The starting design is a 66-residue minibinder with two helices joined by a loop. Its target is the large ribosomal subunit protein bL25 from Alphaproteobacteria, and at the outset it has no reliably predicted position on that protein. All the structures and binding outcomes described here are computed, and none has been measured.

Target sequence: MSSNIVLTVDVREGTGKGAARAARREDLVPGIVYGGKLDPVSVTLRGNEIRKALLGGHFLSNMIEIDHKGKRQTVIARDIQFHPVSDKAMHIDLYRVDEDTKINVNVAVNFTNEDACPALKRGGVLNIVRHDVELLCPAGSIPESVEADLTGLDIGDSLHISAIKLPKGVVPTITDRDFTVATLQGSRAVLTDAEEETDETPEEPEAIRQKGDEE

Starting binder sequence: GEEEYEEYFEEFWEERKKVEKRFYKEQGLEFTEEKEKKFRKPHRILFPLFYDFWKEKMEERRRRNQ

Predicted structure:
Amino acid sequence: MSSNIVLTVDVREGTGKGAARAARREDLVPGIVYGGKLDPVSVTLRGNEIRKALLGGHFLSNMIEIDHKGKRQTVIARDIQFHPVSDKAMHIDLYRVDEDTKINVNVAVNFTNEDACPALKRGGVLNIVRHDVELLCPAGSIPESVEADLTGLDIGDSLHISAIKLPKGVVPTITDRDFTVATLQGSRAVLTDAEEETDETPEEPEAIRQKGDEE
Amino acid sequence: GEEEYEEYFEEFWEERKKVEKRFYKEQGLEFTEEKEKKFRKPHRILFPLFYDFWKEKMEERRRRNQ
């Protein structure tokens, strides 16, 4: 079942000694709640609650609730700055969403029914073109993953985004083409598809600006 | 000093504006001048809690870019 992440927040209004004193506490994390039709506010959150949510593994890009003195509102964590040594959260951005607000998210693709896939039974391989798909989702209906059913697919078949069943209200962000998510190939054909577009390492040749001319 | 603090705040604010503009663009929304003005004050309120970390981060970034 889905877990419900609820974080306790306190609204901060002052810029003086109270804000500086809170910076000395290890267990408070400063943040901003913004978006929706309300003005942005500065808040603090409890570090232990954030650590628990992060250990749950679904904190980023998931809808969460924040609780201010018994009043709850729905937000998405947009950015978290971490201390490089301690891994403590140092700053967090929370964007307010309504259940009907459409949000672009990347959603993982899970391939199912491998046992019912003729191509795989004949020694073919699944060539995954996209491990994630970008979906436009209502904030109240963000799936953790979508299932790509391999039933009946044989060597030479392709699985397109149109074959993936999406929850109500969820659509792919790319709508101008029926893009490919995976292909089923014989073992030799896989080598030729690997050259598509993510071939190179992006680290590249620009180590040039180390110094100018010596004259 | 107060001048150094303000310089770090302006760097922080410029990056925050870029992050917000990118987010609004991804959602099909516009980050207007009115929204920008409303965002600055809360960022000013939170910045004292973030300043030491931000200063360390920016000094490290400058060393790498030399």

Each mutant is made from the best design so far, called the parent, and is compared with it.

## Mutant 1: I45K

With I45K, the binder is predicted to bind the target less tightly. The substitution replaces a branched hydrocarbon in the second helix with a long, positively charged side chain. Neither design has a dependable placement, so contacts cannot explain the loss. The binder keeps Ile45.

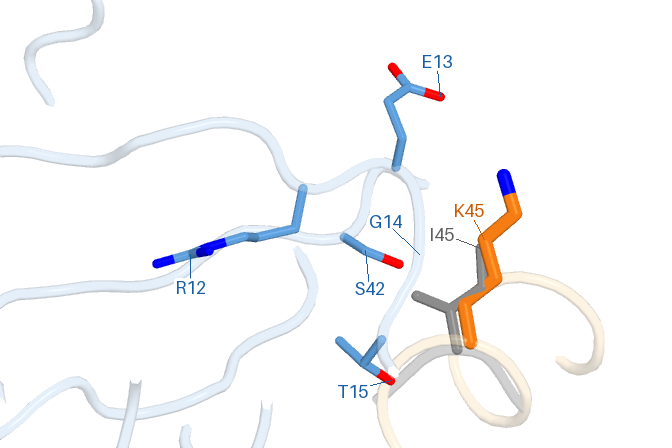
The I45K site, with the old side chain in gray, the new one in orange, and target residues Arg12, Glu13, Gly14, Thr15 and Ser42 in blue. Only one of the repeated predictions is pictured each time, with dashes for its possible hydrogen bonds; the text follows the consensus of the predictions, so the two can differ.

## Mutant 2: F39Y

Of the parent and the F39Y mutant, the better predicted binder is the parent. Tyrosine adds a hydroxyl to an aromatic ring in the second helix. Burying a hydroxyl without a hydrogen-bond partner can be costly, but with both placements uncertain this is only a possibility. The binder retains Phe39.

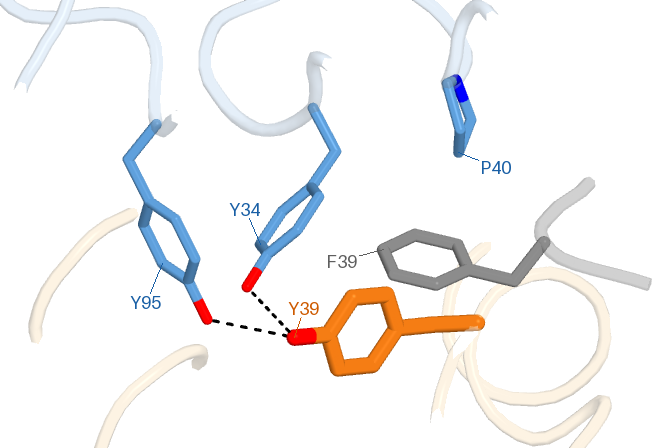
F39Y, shown with target residues Tyr34, Pro40 and Tyr95.

## Mutant 3: L29Y

Owing to L29Y, the modelled complex weakens. An aliphatic side chain in the binder's loop becomes a larger ring with a polar tip. There is still no settled interface from which to read a cause, and the substitution is dropped.

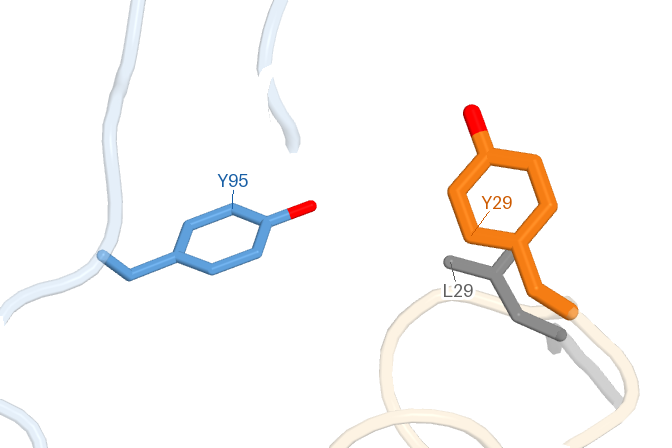
L29Y, shown with target residue Tyr95.

## Mutant 4: I45Y

The binder carrying I45Y underperforms the parent in predicted binding. Its position on the target remains unresolved. Both a charged chain and an aromatic ring have now fared worse than isoleucine at this second-helix site, which suggests a preference for a compact, nonpolar side chain. The parent stands.

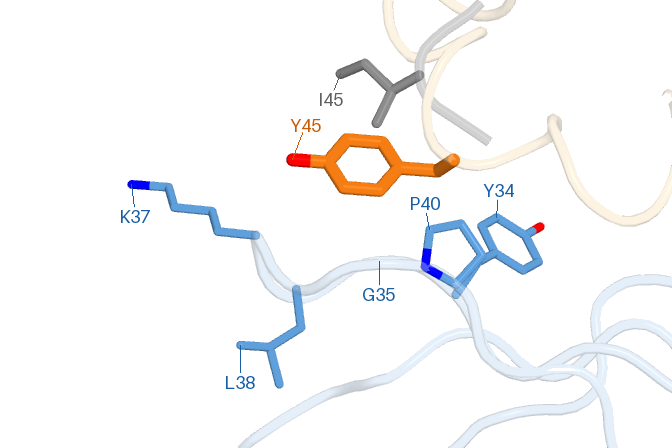
I45Y, with the old binder laid onto the new pose beside target residues Tyr34, Gly35, Lys37, Leu38 and Pro40.

## Mutant 5: Q27H

In the Q27H mutant, the predicted interaction with the target is weakened. Near the end of the first helix, a flexible amide gives way to a more rigid imidazole. Both groups can form hydrogen bonds, and without a trustworthy structure the difference is unexplained. The binder keeps Gln27.

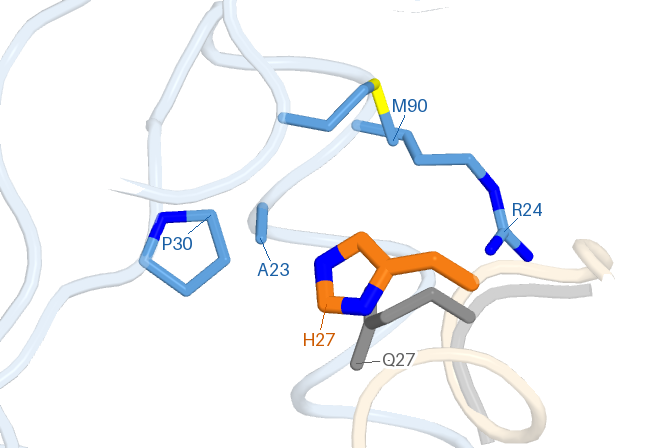
Q27H, with the old binder laid onto the new pose beside target residues Ala23, Arg24, Pro30 and Met90.

## Mutant 6: L29I

L29I is computed to be favorable for binding. The binder now takes up a well-defined position, in which its loop residue Ile29 just grazes target Tyr95. So light a contact hardly accounts for the gain. Isoleucine branches closer to the backbone than either leucine or tyrosine, so it may help by restricting the loop between the helices. This mutant becomes the parent.

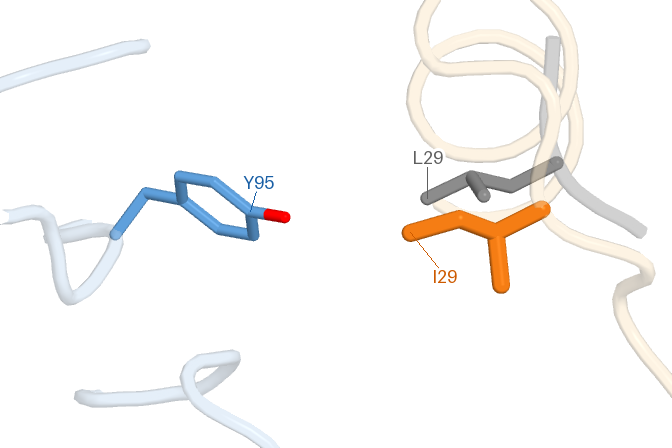
L29I, shown with target residue Tyr95.

## Mutant 7: D52E

With D52E, the binder is expected to bind the target about as tightly as before. In the parent's second helix, Asp52 forms a salt bridge with target Arg24. Glutamate, longer by one methylene, only brushes that arginine. The negative charge is conserved, which may matter more here than the exact geometry of the pair. With nothing gained, the binder keeps Asp52.

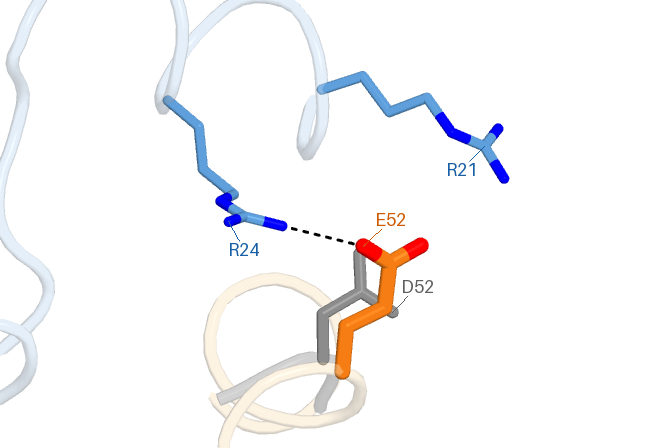
D52E, shown with target residues Arg21 and Arg24.

## Mutant 8: F39E

Between the parent and the F39E mutant, the parent is by far the better predicted binder. Its Phe39 rests against target Tyr34 and Pro40, whose rings offer a largely nonpolar surface. With glutamate there, the binder loses its defined position. Together with F39Y, this suggests that the site tolerates polarity poorly, whether as a hydroxyl or a full charge. The phenylalanine stays.

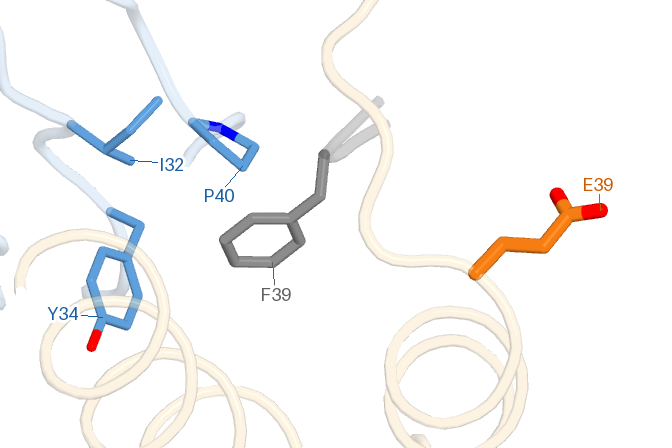
F39E, laid onto the parent's pose beside target residues Ile32, Tyr34 and Pro40.

## Mutant 9: P42K/L49R

Owing to P42K/L49R, the modelled complex weakens greatly. In the parent's second helix, Pro42 lies against target Ile32, Pro40, Val41 and Ser42, while the binder's Leu49 meets target Arg12, Ala20, Ala23 and Pro30. The mutant cannot be placed reliably. Long cationic side chains probably suit these mostly nonpolar patches badly, and target Arg12 may repel the new arginine. The loss cannot be assigned to either substitution alone, and both are discarded.

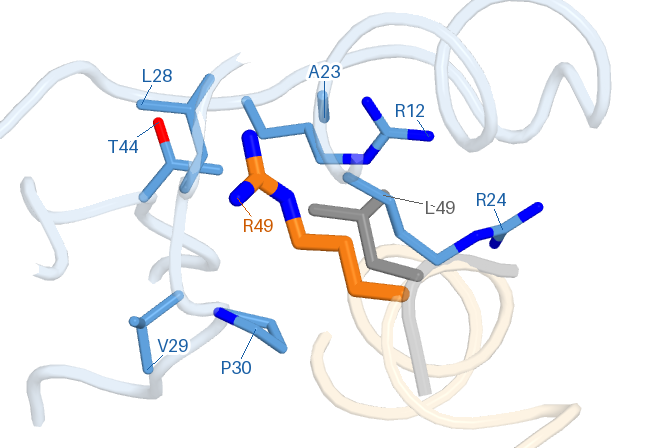
L49R, laid onto the parent's pose beside target residues including Arg12, Ala23, Arg24 and Pro30.

## Mutant 10: L46W/E56Q

The binder carrying L46W/E56Q falls far short of the parent in predicted binding. In the parent's second helix, Leu46 packs against target His91, and the binder's Glu56 makes glancing contact with target His83. No dependable interface survives the change. The bulky indole may crowd the space that leucine fills, although removal of the negative charge could also contribute. Neither substitution is kept.

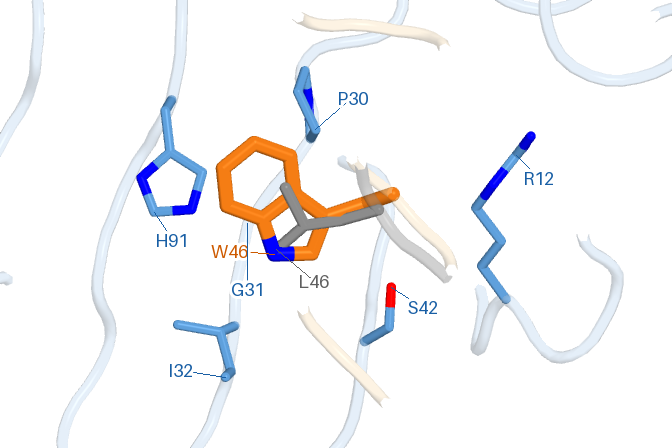
L46W, shown with target residues Arg12, Pro30, Gly31, Ile32, Ser42 and His91.

## Mutant 11: K38R

In the K38R mutant, the computed interaction is weakened. The parent's Lys38, early in the second helix, both packs against target Asp39 and forms a salt bridge with it. Arginine preserves the bridge but loses the packing. Elsewhere, binder Glu20 loses its hydrogen bond to target Tyr34, and binder Pro42 loses contact with target Ser42. Charge alone seems insufficient here, perhaps because the broad guanidinium group shifts the way the binder sits. The lysine is retained.

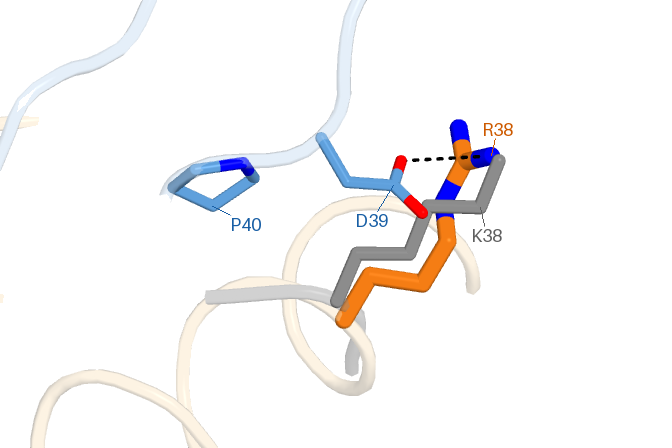
K38R, shown with target residues Asp39 and Pro40.

## Mutant 12: L46F/L49K

With L46F/L49K, the binder is predicted to bind much less tightly. The parent's leucines contact target His91 and the patch around target Ala23 and Pro30, respectively, whereas the mutant has no clear placement. An aromatic ring at binder position 46 and a positive charge at 49 have each appeared in an earlier unfavorable pair. Crowding and charge burial are therefore both plausible causes, but neither is isolated. The parent is unchanged.

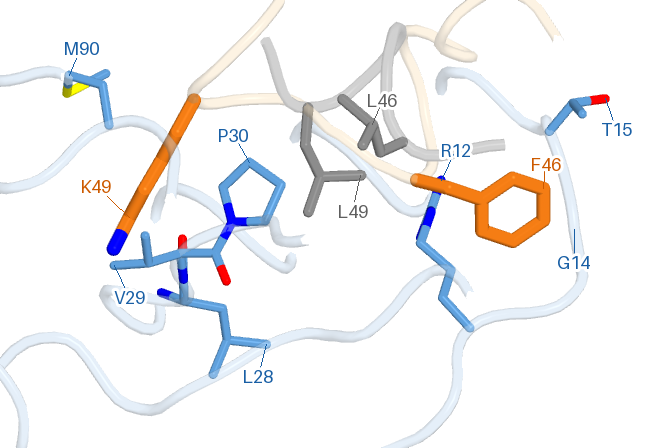
L46F/L49K, laid onto the parent's pose beside target residues including Arg12, Thr15, Pro30 and Met90.

## Mutant 13: I45K/L49I

Of the parent and the I45K/L49I mutant, the parent is much the stronger predicted binder. Its Ile45 lies along the target loop from Arg12 to Thr15, touches target Ser42 and makes a backbone hydrogen bond to target Arg12. One turn along, binder Leu49 covers the patch around target Pro30. The mutant's position is uncertain. I45K was already unfavorable alone in the starting design, making the lysine a likely contributor, though the altered branching at position 49 may also matter. Both substitutions are dropped.

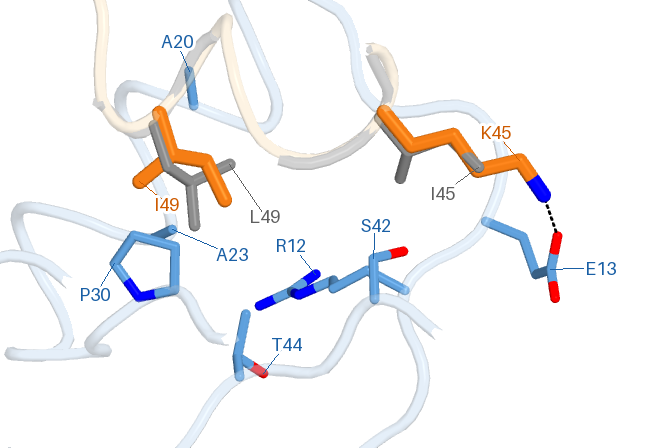
I45K/L49I, shown with target residues including Arg12, Glu13, Ala20, Ala23, Pro30 and Ser42.

## Mutant 14: F53Y

Owing to F53Y, the predicted complex weakens. In the parent's second helix, Phe53 sits against target Phe82, His83 and Met90, but the tyrosine mutant has no reliable placement. One possibility is that the rigid ring holds its added hydroxyl where there is neither room nor a partner for it. The parent stands.

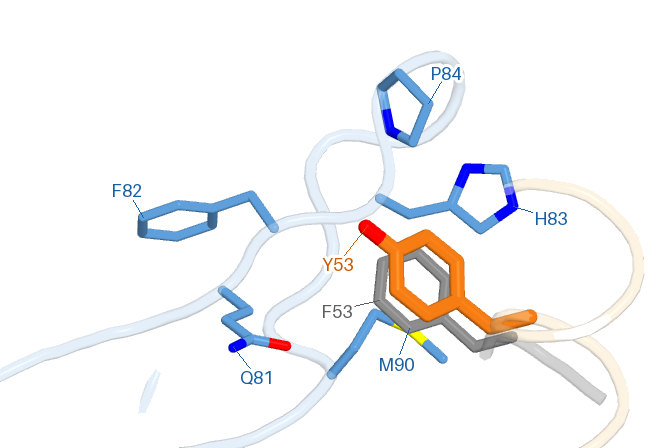
F53Y, shown with target residues Gln81, Phe82, His83, Pro84 and Met90.

## Mutant 15: P42A

The binder carrying P42A outperforms the parent in predicted binding. Alanine keeps proline's packing against target Ile32 and Pro40, gives up target Val41, and exchanges packing on target Ser42 for a backbone hydrogen bond to it. Nearby, binder Lys38 gains contact with target Pro40, and binder Leu46 leaves target His91 while gaining target Gly31 and Ser42. The hydrogen bond from binder Glu20 to target Tyr34 is lost.

Proline lacks a backbone amide hydrogen and tends to distort helices. Alanine restores that hydrogen and is small, so it may let the second helix settle against the target in a way that the long lysine of P42K/L49R would not. P42A joins L29I in the parent.

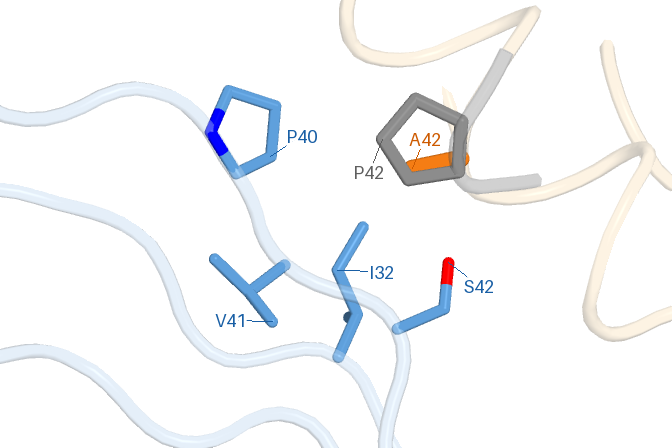
P42A, shown with target residues Ile32, Pro40, Val41 and Ser42.

## Mutant 16: L46I/F53E

L46I/F53E has a favorable effect on predicted binding. Binder Ile46 keeps leucine's contacts with target Pro30, Gly31 and Ser42 but no longer reaches target Ile32. Binder Glu53 keeps phenylalanine's contacts with target His83 and Met90, loses target Pro84, and forms a new salt bridge with target Arg24.

The interface also shifts more widely. Binder Phe12 and His43 now meet target His91, and binder Arg16 meets target Gln81. Binder Tyr5 and Pro48 leave target Lys17, and binder Leu49 leaves target Ala20.

Unlike the tyrosine tried earlier, glutamate can pack through its methylenes while offering a charge to the arginine. This is a reasonable source of the gain, but neither substitution is tested alone. Both are carried forward.

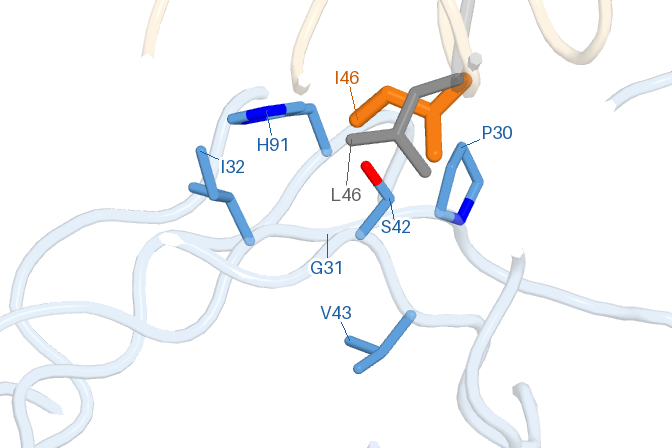
L46I, shown with target residues Pro30, Gly31, Ile32, Ser42, Val43 and His91.

## Mutant 17: Y24W

In the Y24W mutant, the modelled interaction is greatly weakened. In the parent's first helix, Tyr24 packs against target Tyr34 and Tyr95 and hydrogen-bonds to the backbone of target Gly35. Tryptophan keeps only the contact with Tyr34. Binder Phe12, Arg16 and Gln27 also lose their packing on target His91, Gln81 and Tyr95, respectively.

New contacts from binder Phe23 to target Tyr95 and from binder Ile46 to target Ile32 evidently do not compensate. The larger ring, lacking tyrosine's hydroxyl, probably unseats part of the first helix. The binder keeps Tyr24.

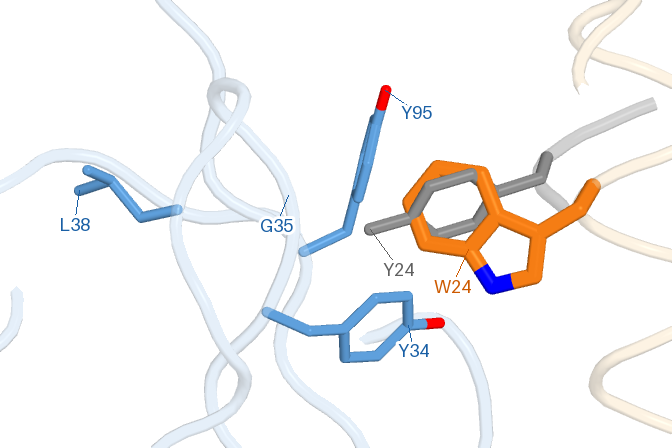
Y24W, shown with target residues Tyr34, Gly35, Leu38 and Tyr95.

## Mutant 18: K38Y

K38Y is predicted to be strongly unfavorable. The parent's Lys38 lies against target Asp39 and Pro40 and pairs its charge with the aspartate. Tyrosine cannot form that salt bridge, and the mutant has no well-defined position. Taken with K38R, this suggests that the site needs both a positive charge and a slender side chain. The lysine stays.

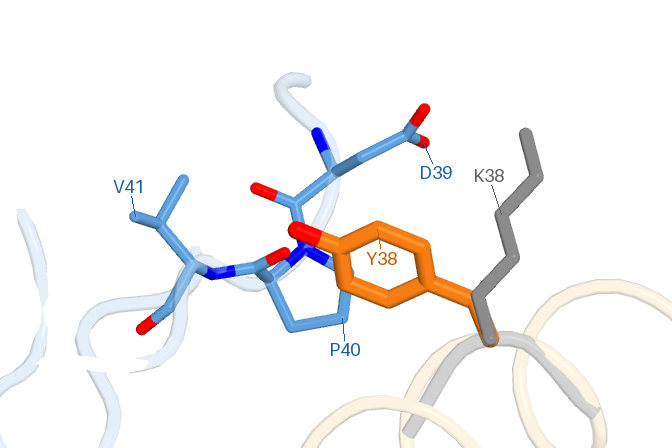
K38Y, laid onto the parent's pose beside target residues Asp39, Pro40 and Val41.

## The final design and the target's preferences

The best design overall is L29I/P42A/L46I/F53E. Its predicted binding is far better than that of the starting design, and its interface is modelled with confidence.

Final binder sequence: GEEEYEEYFEEFWEERKKVEKRFYKEQGIEFTEEKEKKFRKAHRIIFPLFYDEWKEKMEERRRRNQ

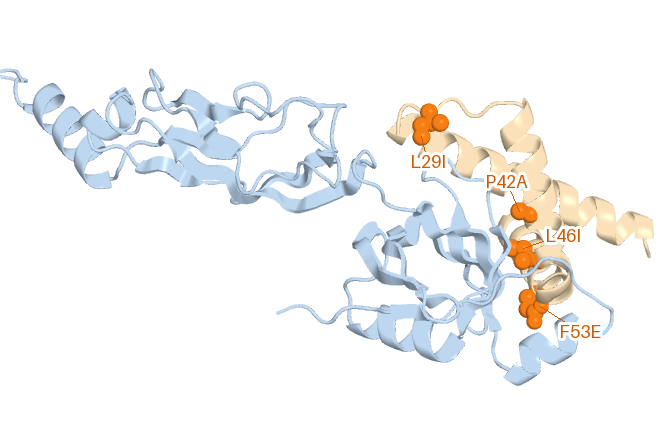
The whole final complex, with the target in pale blue, the binder in pale orange, and the side chains changed by L29I/P42A/L46I/F53E as orange spheres.

The predictions favor a nonpolar face on the binder's second helix. Phenylalanine at position 39 and a small alanine at 42 cover target Ile32 and Pro40, isoleucine at 45 follows the target loop beginning at Arg12, and aliphatic residues at 46 and 49 meet target Pro30. Complementary charges flank this face, with lysine at 38 for target Asp39 and acidic residues at 52 and 53 for target Arg24. The evidence for positions 46 and 49, and for glutamate at 53, comes only from paired substitutions.

On the first helix, the predictions favor tyrosine at 24, which combines ring packing with a hydrogen bond to the target backbone. Binder Arg16 also pairs with target Asp79 and Asp93, and binder Glu26 with target Arg78, although neither position is varied. Glutamine is preferred to histidine at 27, and isoleucine is preferred at loop position 29 despite contributing little direct contact.

The changes to avoid, according to the predictions, are polar or charged groups at binder positions 39 and 45, arginine or tyrosine at 38, tryptophan at 24 and tyrosine at 53. Less certainly, they also include positive charges at 42 and 49 and aromatic bulk at 46.